# Substitutions in an antibody Fv against a Micromonospora flavin reductase

The target is a flavin reductase from Micromonospora.

Target sequence: MTDIPTIHAPCRPDWSCAACKQEWPCVVRKQQLKYLYQGNPVELGNQLRALMEQAGADLPALTEEQLADRFIGWSERPIATPDHS

Starting Fv: VH: QVQLVQSGAEVKKPGSSVKVSCKASGGTFRKYIISWVRQAPGQGLEWMGGIILLNGRTNYAQKFQGRVTITADESTSTAYMELSSLRSEDTAVYYCARLRYSLEGFYGFDVWGQGTMVTVSS VL: QSVLTQPPSVSGAPGQRVTISCTGGNSNIGSSLGVHWYQQLPGAAPKLLIYGNSNRPSGVPDRFSGSQSGTSASLAITGLQADDEADYYCQSSDEFLPAIFFGGGTQLTVL

The two are predicted to dock like this:
Amino acid sequence: MTDIPTIHAPCRPDWSCAACKQEWPCVVRKQQLKYLYQGNPVELGNQLRALMEQAGADLPALTEEQLADRFIGWSERPIATPDHS
Amino acid sequence: QVQLVQSGAEVKKPGSSVKVSCKASGGTFRKYIISWVRQAPGQGLEWMGGIILLNGRTNYAQKFQGRVTITADESTSTAYMELSSLRSEDTAVYYCARLRYSLEGFYGFDVWGQGTMVTVSS
Amino acid sequence: QSVLTQPPSVSGAPGQRVTISCTGGNSNIGSSLGVHWYQQLPGAAPKLLIYGNSNRPSGVPDRFSGSQSGTSASLAITGLQADDEADYYCQSSDEFLPAIFFGGGTQLTVL
């Protein structure tokens, strides 16, 4: 087996985070993407839709609504910090 | 495919400023993260700061805060670094470099300019 | 003093294996944002050698490999060649981009 990277990237086909093992996008990755795309939420959402489409093929148990909420819905909402909220 | 080409060498006097350009070709400049990294003779690499082209945000290493300004011009695909109040210790090669990323992660500085020698002497 | 610590020099004979360490802390290497490695040949700009702890860009031979554990990273070079003689830098970021840290560099000599 090749080593799995220990960065906050998705592992296919289950789409878990390689570093924190939570569902991807994880809290860390969401914070980074909101920082990078600050002021550009529509562009972030458009790019996330392409990943959501790939994830839909890998995760047939999720409905379209569940996929959209997981991959895109957070991009228009504040991200809760795990330390105090 | 992506290239970064920097302006030519400069000789400056103490107390003056220098502005180095970094012109990108290939790829989509608006999506770049460009950093400036310097290297004094015989020394290691030192990150000075960077700009996220997508949102215009800049960040500077604490050592250079107040002396460095990083800007970009999307119409010419060119990033700039201006360092003010120059001293002899600022004699170095100055590199621009692109930090490659995707929605899935960061991939390091995969493209570097050729470097610009800045010499500060009286 | 660099946030990331590398040995100032390492050496090896042709055909041998060397490793170069890079030690940081929980907020950089330990935050799983990826450690990148650069080779700088004399008189040249740095070149990306390893990204995201262990991935090789196209054109980098597989005798270069990287790993990360806890707050440390390592670059391994096997089958040493004379043209591997260069300076090697590790690089990371903190959890809240874009603070960028380079190691102090390691001079590799092939004897």
């Amino acid at each position: 087996m090749t080593d799995i990277p220990t960065i906050h990237a998705p592992c296919r086909p289950d789409w878990s985070c390689a570093a924190c093992k939570q569902e991807w996008p994880c809290v860390v990755r969401k914070q980074q993407l909101k920082y990078l795309y600050q002021g550009n939420p529509v562009e972030l959402g458009n790019q996330l839709r392409a990943l959501m489409e790939q994830a839909g093929a890998d995760l047939p148990a999720l409905t379209e609504e569940q996929l959209a909420d997981r991959f895109i819905g957070w991009s228009e909402r504040p991200i809760a910090t795990p330390d105090h909220s | 495919q992506v290239q970064l080409v920097q302006s030519g060498a400069e000789v400056k006097k103490p107390g003056s400023s220098v502005k180095v350009s970094c012109k990108a070709s290939g790829g989509t400049f608006r999506k770049y993260i460009i950093s400036w990294v310097r290297q004094a003779p015989g020394q290691g690499l030192e990150w000075m700061g960077g700009i996220i082209l997508l949102n215009g945000r800049t960040n500077y290493a604490q050592k250079f805060q107040g002396r460095v300004t990083i800007t970009a011009d999307e119409s010419t695909s060119t990033a700039y670094m201006e360092l003010s109040s120059l001293r002899s210790e600022d004699t170095a090669v100055y590199y621009c470099a692109r930090l490659r990323y995707s929605l899935e992660g960061f991939y390091g500085f995969d493209v570097w300019g050729q470097g610009t020698m800045v010499t500060v002497s009286s | 003093q660099s946030v990331l610590t590398q040995p100032p020099s390492v050496s090896g004979a042709p055909g041998q294996r060397v490793t170069i360490s890079c030690t940081g802390g929980n907020s950089n290497i330990g935050s799983s944002l990826g450690v990148h490695w650069y080779q700088q040949l004399p008189g040249a700009a740095p070149k990306l050698l390893i990204y995201g702890n262990s991935n090789r860009p196209s054109g980098v031979p597989d005798r270069f490999s990287g790993s990360q554990s806890g707050t440390s990273a390592s670059l391994a070079i096997t089958g040493l060649q004379a043209d591997d003689e260069a300076d090697y830098y590790c690089q990371s970021s903190d959890e809240f981009l874009p603070a960028i840290f380079f190691g102090g560099g390691t001079q590799l000599t092939v004897l």

All structures and binding outcomes here are computed from modeled complexes rather than measured.

## H:L103K and L:P98T

Does this mutant outperform the parent sequence, the best design so far? (H: and L: mark the Fv's heavy and light chains, unprefixed residues are the target's, and each chain is numbered sequentially.)

Prediction: No, it underperforms badly. In CDR-H3, H:L103 nestles among L33, Y37, Q47, L48 and L51, while L:P98 in CDR-L3 rests on Y35. The mutant has no reliable pose. Burying lysine's charge in a largely nonpolar pocket is a plausible cause, though neither substitution is tested alone.

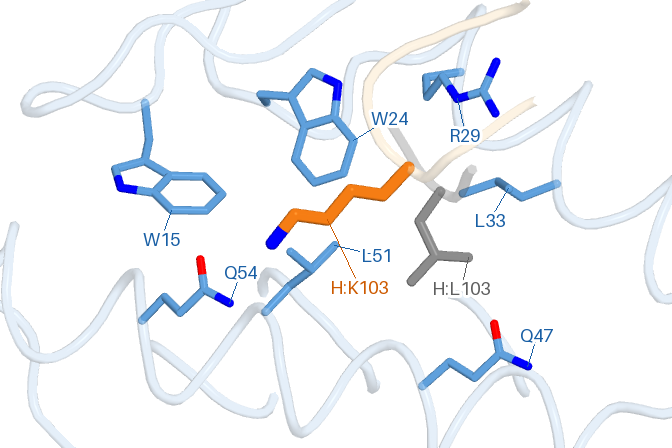
H:L103K overlaid on the parent's pose near R29, L33, Q47 and L51, with the old side chain gray, the new one orange and target residues blue. Here and below, any dashes link polar atoms that lie close in one sampled model; the text follows the consensus of the predictions, so the two can differ.

## H:R57L

Does H:R57L strengthen binding?

Prediction: No, binding stays about the same. This CDR-H2 arginine lies against Y35 and hydrogen-bonds to Y35 and Q38. Leucine keeps only the packing, and H:F106 gains contact with R29. The arginine's hydrogen bonds appear dispensable.

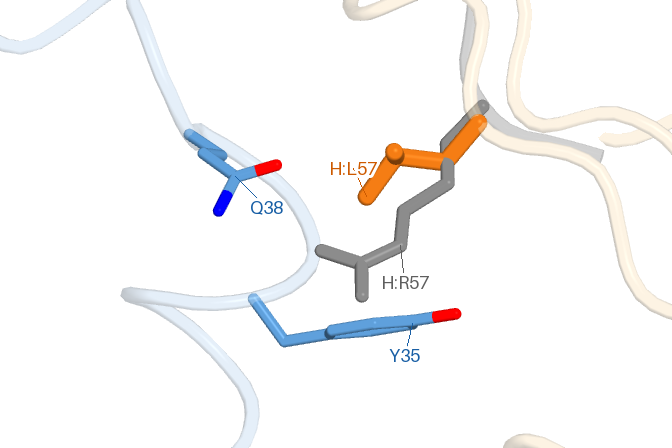
H:R57L beside Y35 and Q38.

## H:N55W

Does the Fv bind better with H:N55W?

Prediction: No, much worse. H:N55 in CDR-H2 hydrogen-bonds to the backbone of Y35 and L36. Tryptophan yields no dependable pose, probably because its large ring cannot reproduce that close polar fit.

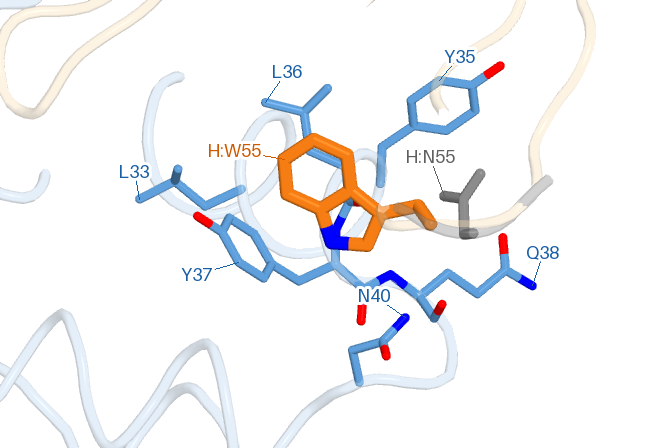
H:N55W overlaid on the parent's pose near Y35, L36, Y37 and Q38.

## H:R57F, H:L103Y and H:G105N

Does this triple mutant outperform the parent sequence?

Prediction: No, it falls far short. The substitutions replace an arginine on Y35, the pocket leucine and a glycine that grazes R29. No convincing complex forms. Each enlarges or stiffens a side chain, so crowding is possible, but the blame cannot be assigned.

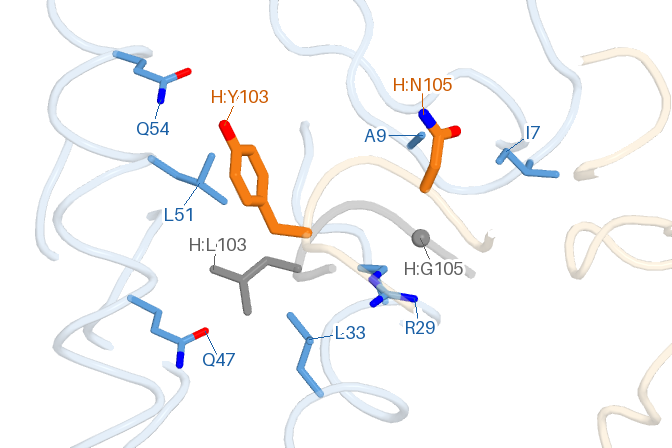
H:L103Y and H:G105N overlaid on the parent's pose near R29, L33, Q47 and L51.

## H:N55S and H:F106Q

Do these substitutions strengthen binding?

Prediction: No, binding gets much weaker. Serine may be too short for the backbone bonds of H:N55, and glutamine removes the CDR-H3 ring that covers L36. With both changed and the pose uncertain, either could be responsible.

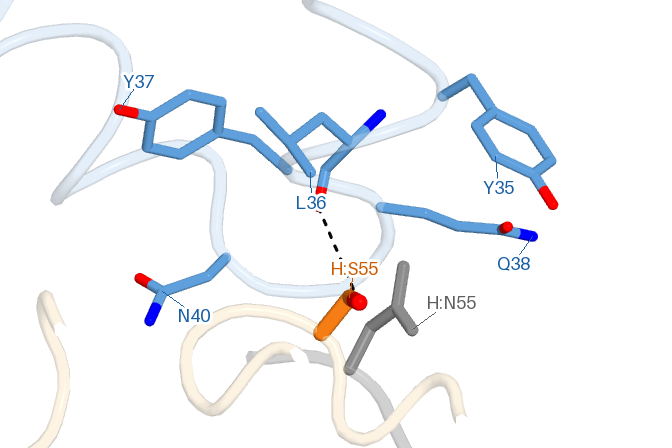
H:N55S near Y35, L36 and Q38.

## H:L103F

Does the Fv bind better with H:L103F?

Prediction: No, far worse. Phenylalanine is hydrophobic too, yet no settled pose emerges. The pocket lined by L33, Y37, L48 and L51 seems to select for shape, favoring branched leucine over a rigid ring.

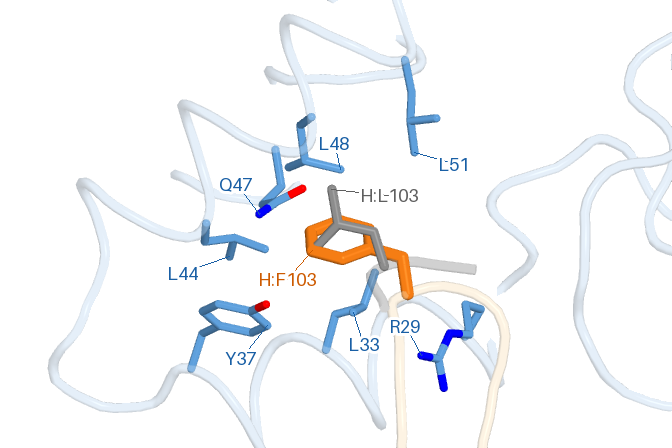
H:L103F among L33, Y37, L48 and L51.

## H:F106H

Does the H:F106H mutant outperform the parent sequence?

Prediction: No, it underperforms by a wide margin. Histidine's smaller, polar ring may cover L36 poorly while offering nothing in return. The pose is too uncertain to confirm this.

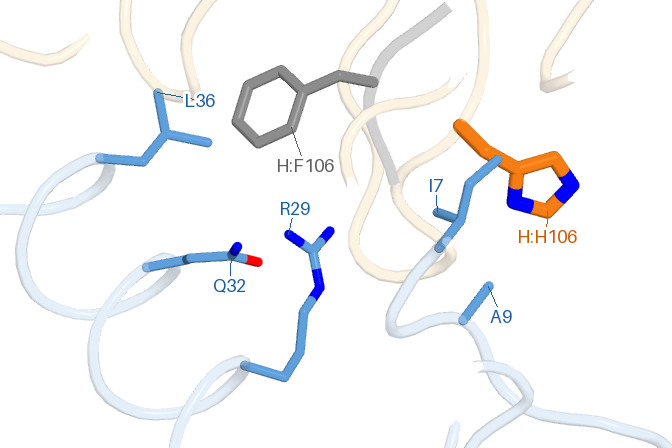
H:F106H near R29, Q32 and L36.

## H:F106D

Does H:F106D strengthen binding?

Prediction: No, binding is about unchanged. Aspartate trades the L36 packing for a salt bridge with R29. H:N55 gains a bond to the Q38 backbone, while the hydrogen bonds from H:L54 to N40 and H:N59 to Y35 disappear. Charge pairing may supply compensation that histidine and glutamine cannot.

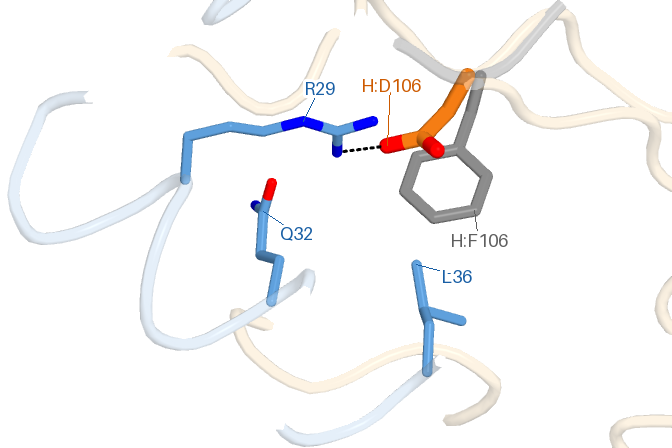
H:F106D near R29, Q32 and L36.

## L:S31K, L:L33D and L:L97V

Does the Fv bind better with these substitutions?

Prediction: Yes, better. In CDR-L1, L:L33 only brushes I7, H8, V28 and Q32, whereas aspartate packs against I7 and forms a salt bridge with R29. L:K31 loses the serine's backbone hydrogen bond to H8, and L:V97 in CDR-L3 gives up a faint contact with Y35. The salt bridge is the likeliest benefit, although it is not isolated. This mutant becomes the parent sequence.

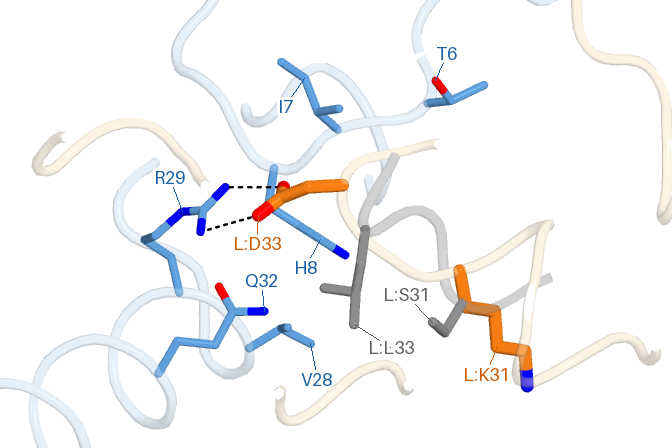
L:L33D and L:S31K near I7, H8 and R29.

## H:I52M and H:D110L

Does this mutant outperform the parent sequence?

Prediction: No, it does much worse. H:I52 in CDR-H2 sits against Y35 and L36, while H:D110 in CDR-H3 has no lasting target contact. No trustworthy pose results. Methionine may fit poorly, or losing the aspartate may unsettle its loop.

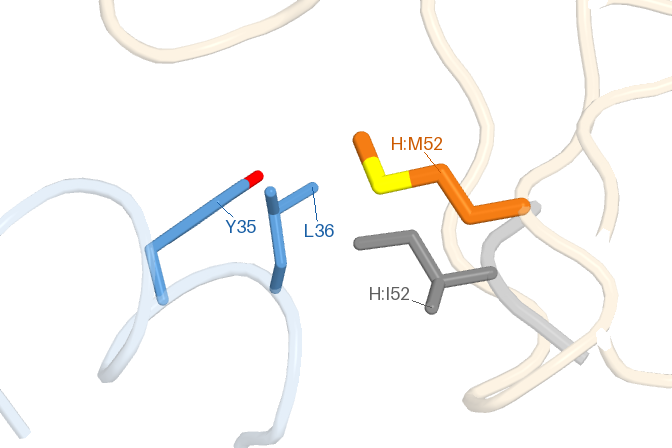
H:I52M beside Y35 and L36.

## L:S32N

Does L:S32N strengthen binding?

Prediction: No, it stays about the same. Serine and asparagine both merely skim T6 and I7, so this CDR-L1 swap has little to gain or lose.

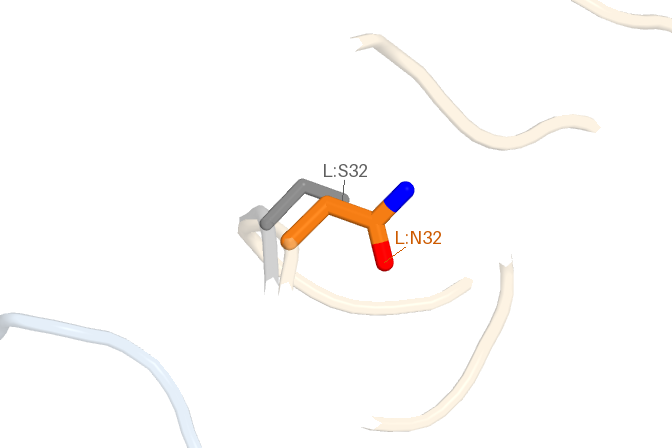
L:S32N, with no target residue close enough to be drawn.

## H:I52E

Does the Fv bind better with H:I52E?

Prediction: No, much worse. Glutamate puts a charge where isoleucine meets the nonpolar surfaces of Y35 and L36, and the model finds no reliable pose. Together with the methionine mutant, this suggests a need for a compact hydrophobic side chain.

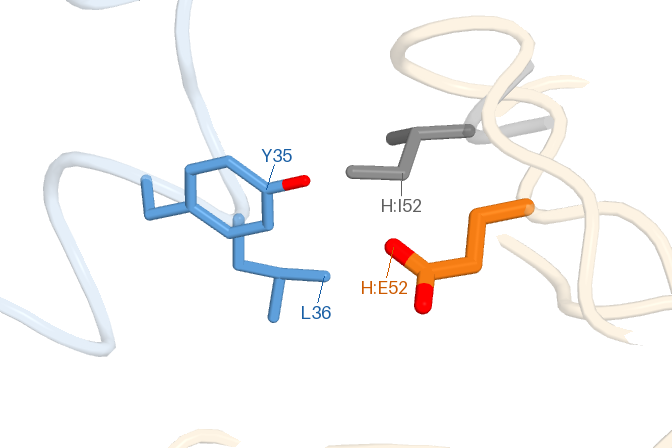
H:I52E beside Y35 and L36.

## H:Y101W

Does the H:Y101W mutant outperform the parent sequence?

Prediction: Yes, it outperforms. In CDR-H3, tyrosine packs on L36, and the broader tryptophan reaches Y37 as well. The added coverage apparently outweighs losing the H:N55 bond to the L36 backbone and the L:F96 contact with V28. H:Y101W is carried forward.

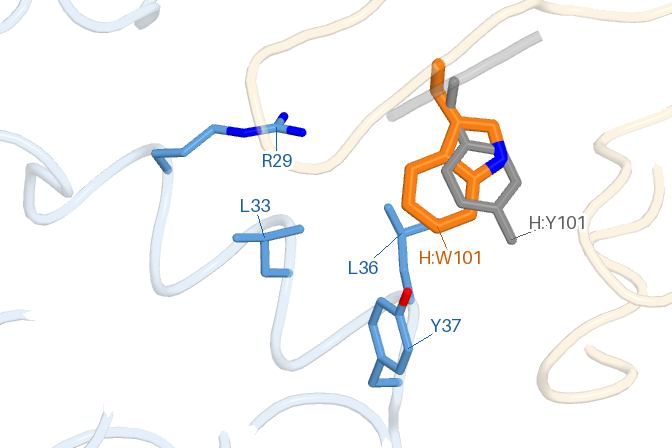
H:Y101W near L36 and Y37.

## L:G52L and L:P98V

Do these substitutions strengthen binding?

Prediction: Yes, binding strengthens. Glycine in CDR-L2 scarcely reaches I7, but leucine packs against it. Valine preserves proline's contact with Y35. Hydrogen bonds also appear from H:N59 to Y35 and from the H:E104 backbone to R29. Covering I7 plausibly helps, though the two effects cannot be separated. Both substitutions join the parent sequence.

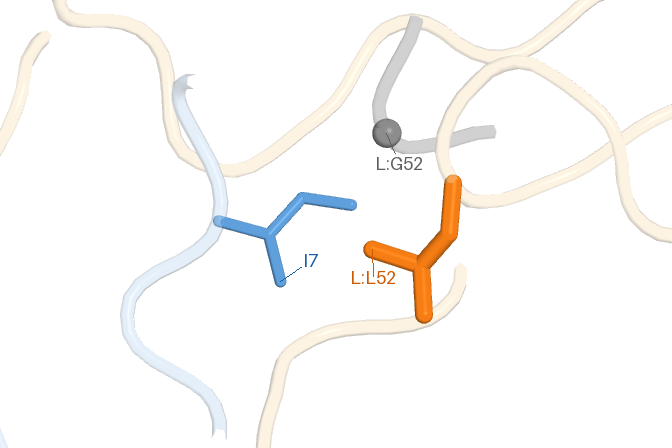
L:G52L beside I7.

## H:N55Q, L:S32T and L:V98Q

Does the Fv bind better with these substitutions?

Prediction: No, far worse. The longer H:Q55 loses the bond to the Y35 backbone, and L:T32 loses a backbone bond to T6. L:Q98 still packs on Y35 and adds a hydrogen bond to it. Backbone bonding to R29 shifts from H:E104 to H:S102 and H:L103, while H:L54 loses its bond to N40 and H:F106 leaves Q32. The losses seem to dominate, with no single culprit established.

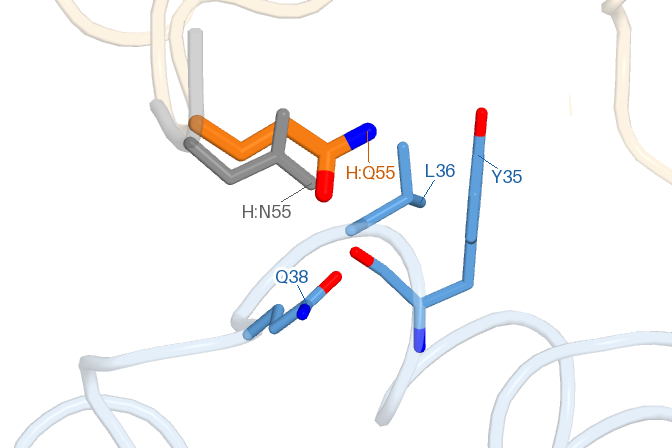
H:N55Q near Y35, L36 and Q38.

## H:L54F and L:E95D

Does this mutant outperform the parent sequence?

Prediction: No, it underperforms badly. In CDR-H2, phenylalanine keeps leucine's Y37 packing and backbone bond to N40, and adds contact with E43. In CDR-L3, the shorter aspartate keeps the backbone bond to Q32 but no longer packs on V28. These modest changes do not readily explain so large a drop.

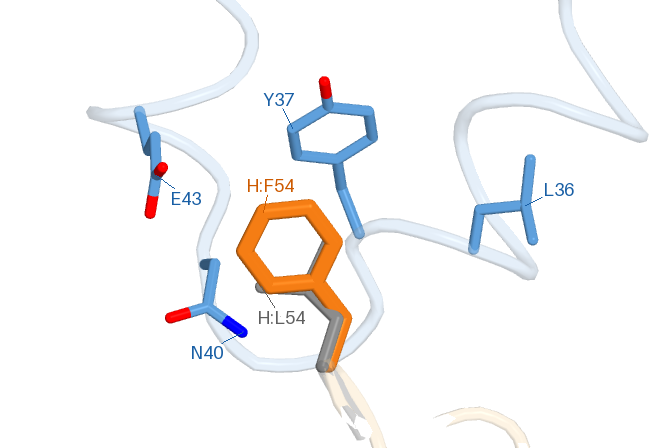
H:L54F near Y37, N40 and E43.

## The resulting design

The best design carries H:Y101W, L:S31K, L:L33D, L:G52L, L:L97V and L:P98V. It is predicted to bind far better than the starting Fv, with a confidently modeled interface.

Final Fv: VH: QVQLVQSGAEVKKPGSSVKVSCKASGGTFRKYIISWVRQAPGQGLEWMGGIILLNGRTNYAQKFQGRVTITADESTSTAYMELSSLRSEDTAVYYCARLRWSLEGFYGFDVWGQGTMVTVSS VL: QSVLTQPPSVSGAPGQRVTISCTGGNSNIGKSDGVHWYQQLPGAAPKLLIYLNSNRPSGVPDRFSGSQSGTSASLAITGLQADDEADYYCQSSDEFVVAIFFGGGTQLTVL

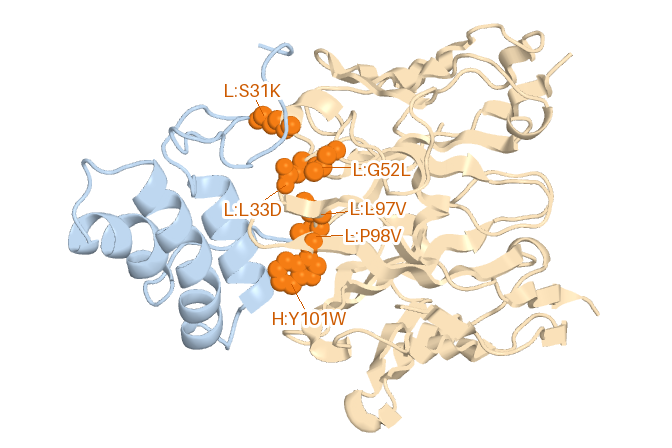
The whole final complex, with the target pale blue, the Fv pale orange and the side chains that differ from the start as orange spheres.

## What this target wants from a binder

The predictions favor a close hydrophobic fit against the target's helices: leucine at H:103 in the pocket of L33, Y37, L48 and L51, isoleucine at H:52 on Y35 and L36, and tryptophan at H:101 across L36 and Y37. H:106 accepts phenylalanine on L36 or, in the starting background, aspartate paired with R29.

Around this core, they favor asparagine at H:55 for backbone hydrogen bonding. The improved light chain offers aspartate at L:33 to R29, leucine at L:52 to I7 and valine at L:98 to Y35, each introduced alongside other substitutions. Salt bridges from H:R30 to E43 and H:E104 to R12 are present but untested. H:57 tolerates leucine, and L:32 asparagine.

The predictions argue against phenylalanine at H:103, glutamate at H:52, tryptophan at H:55 and histidine at H:106. On evidence from combined substitutions only, they also discourage lysine or tyrosine at H:103, serine or glutamine at H:55, and pairing H:L54F with L:E95D.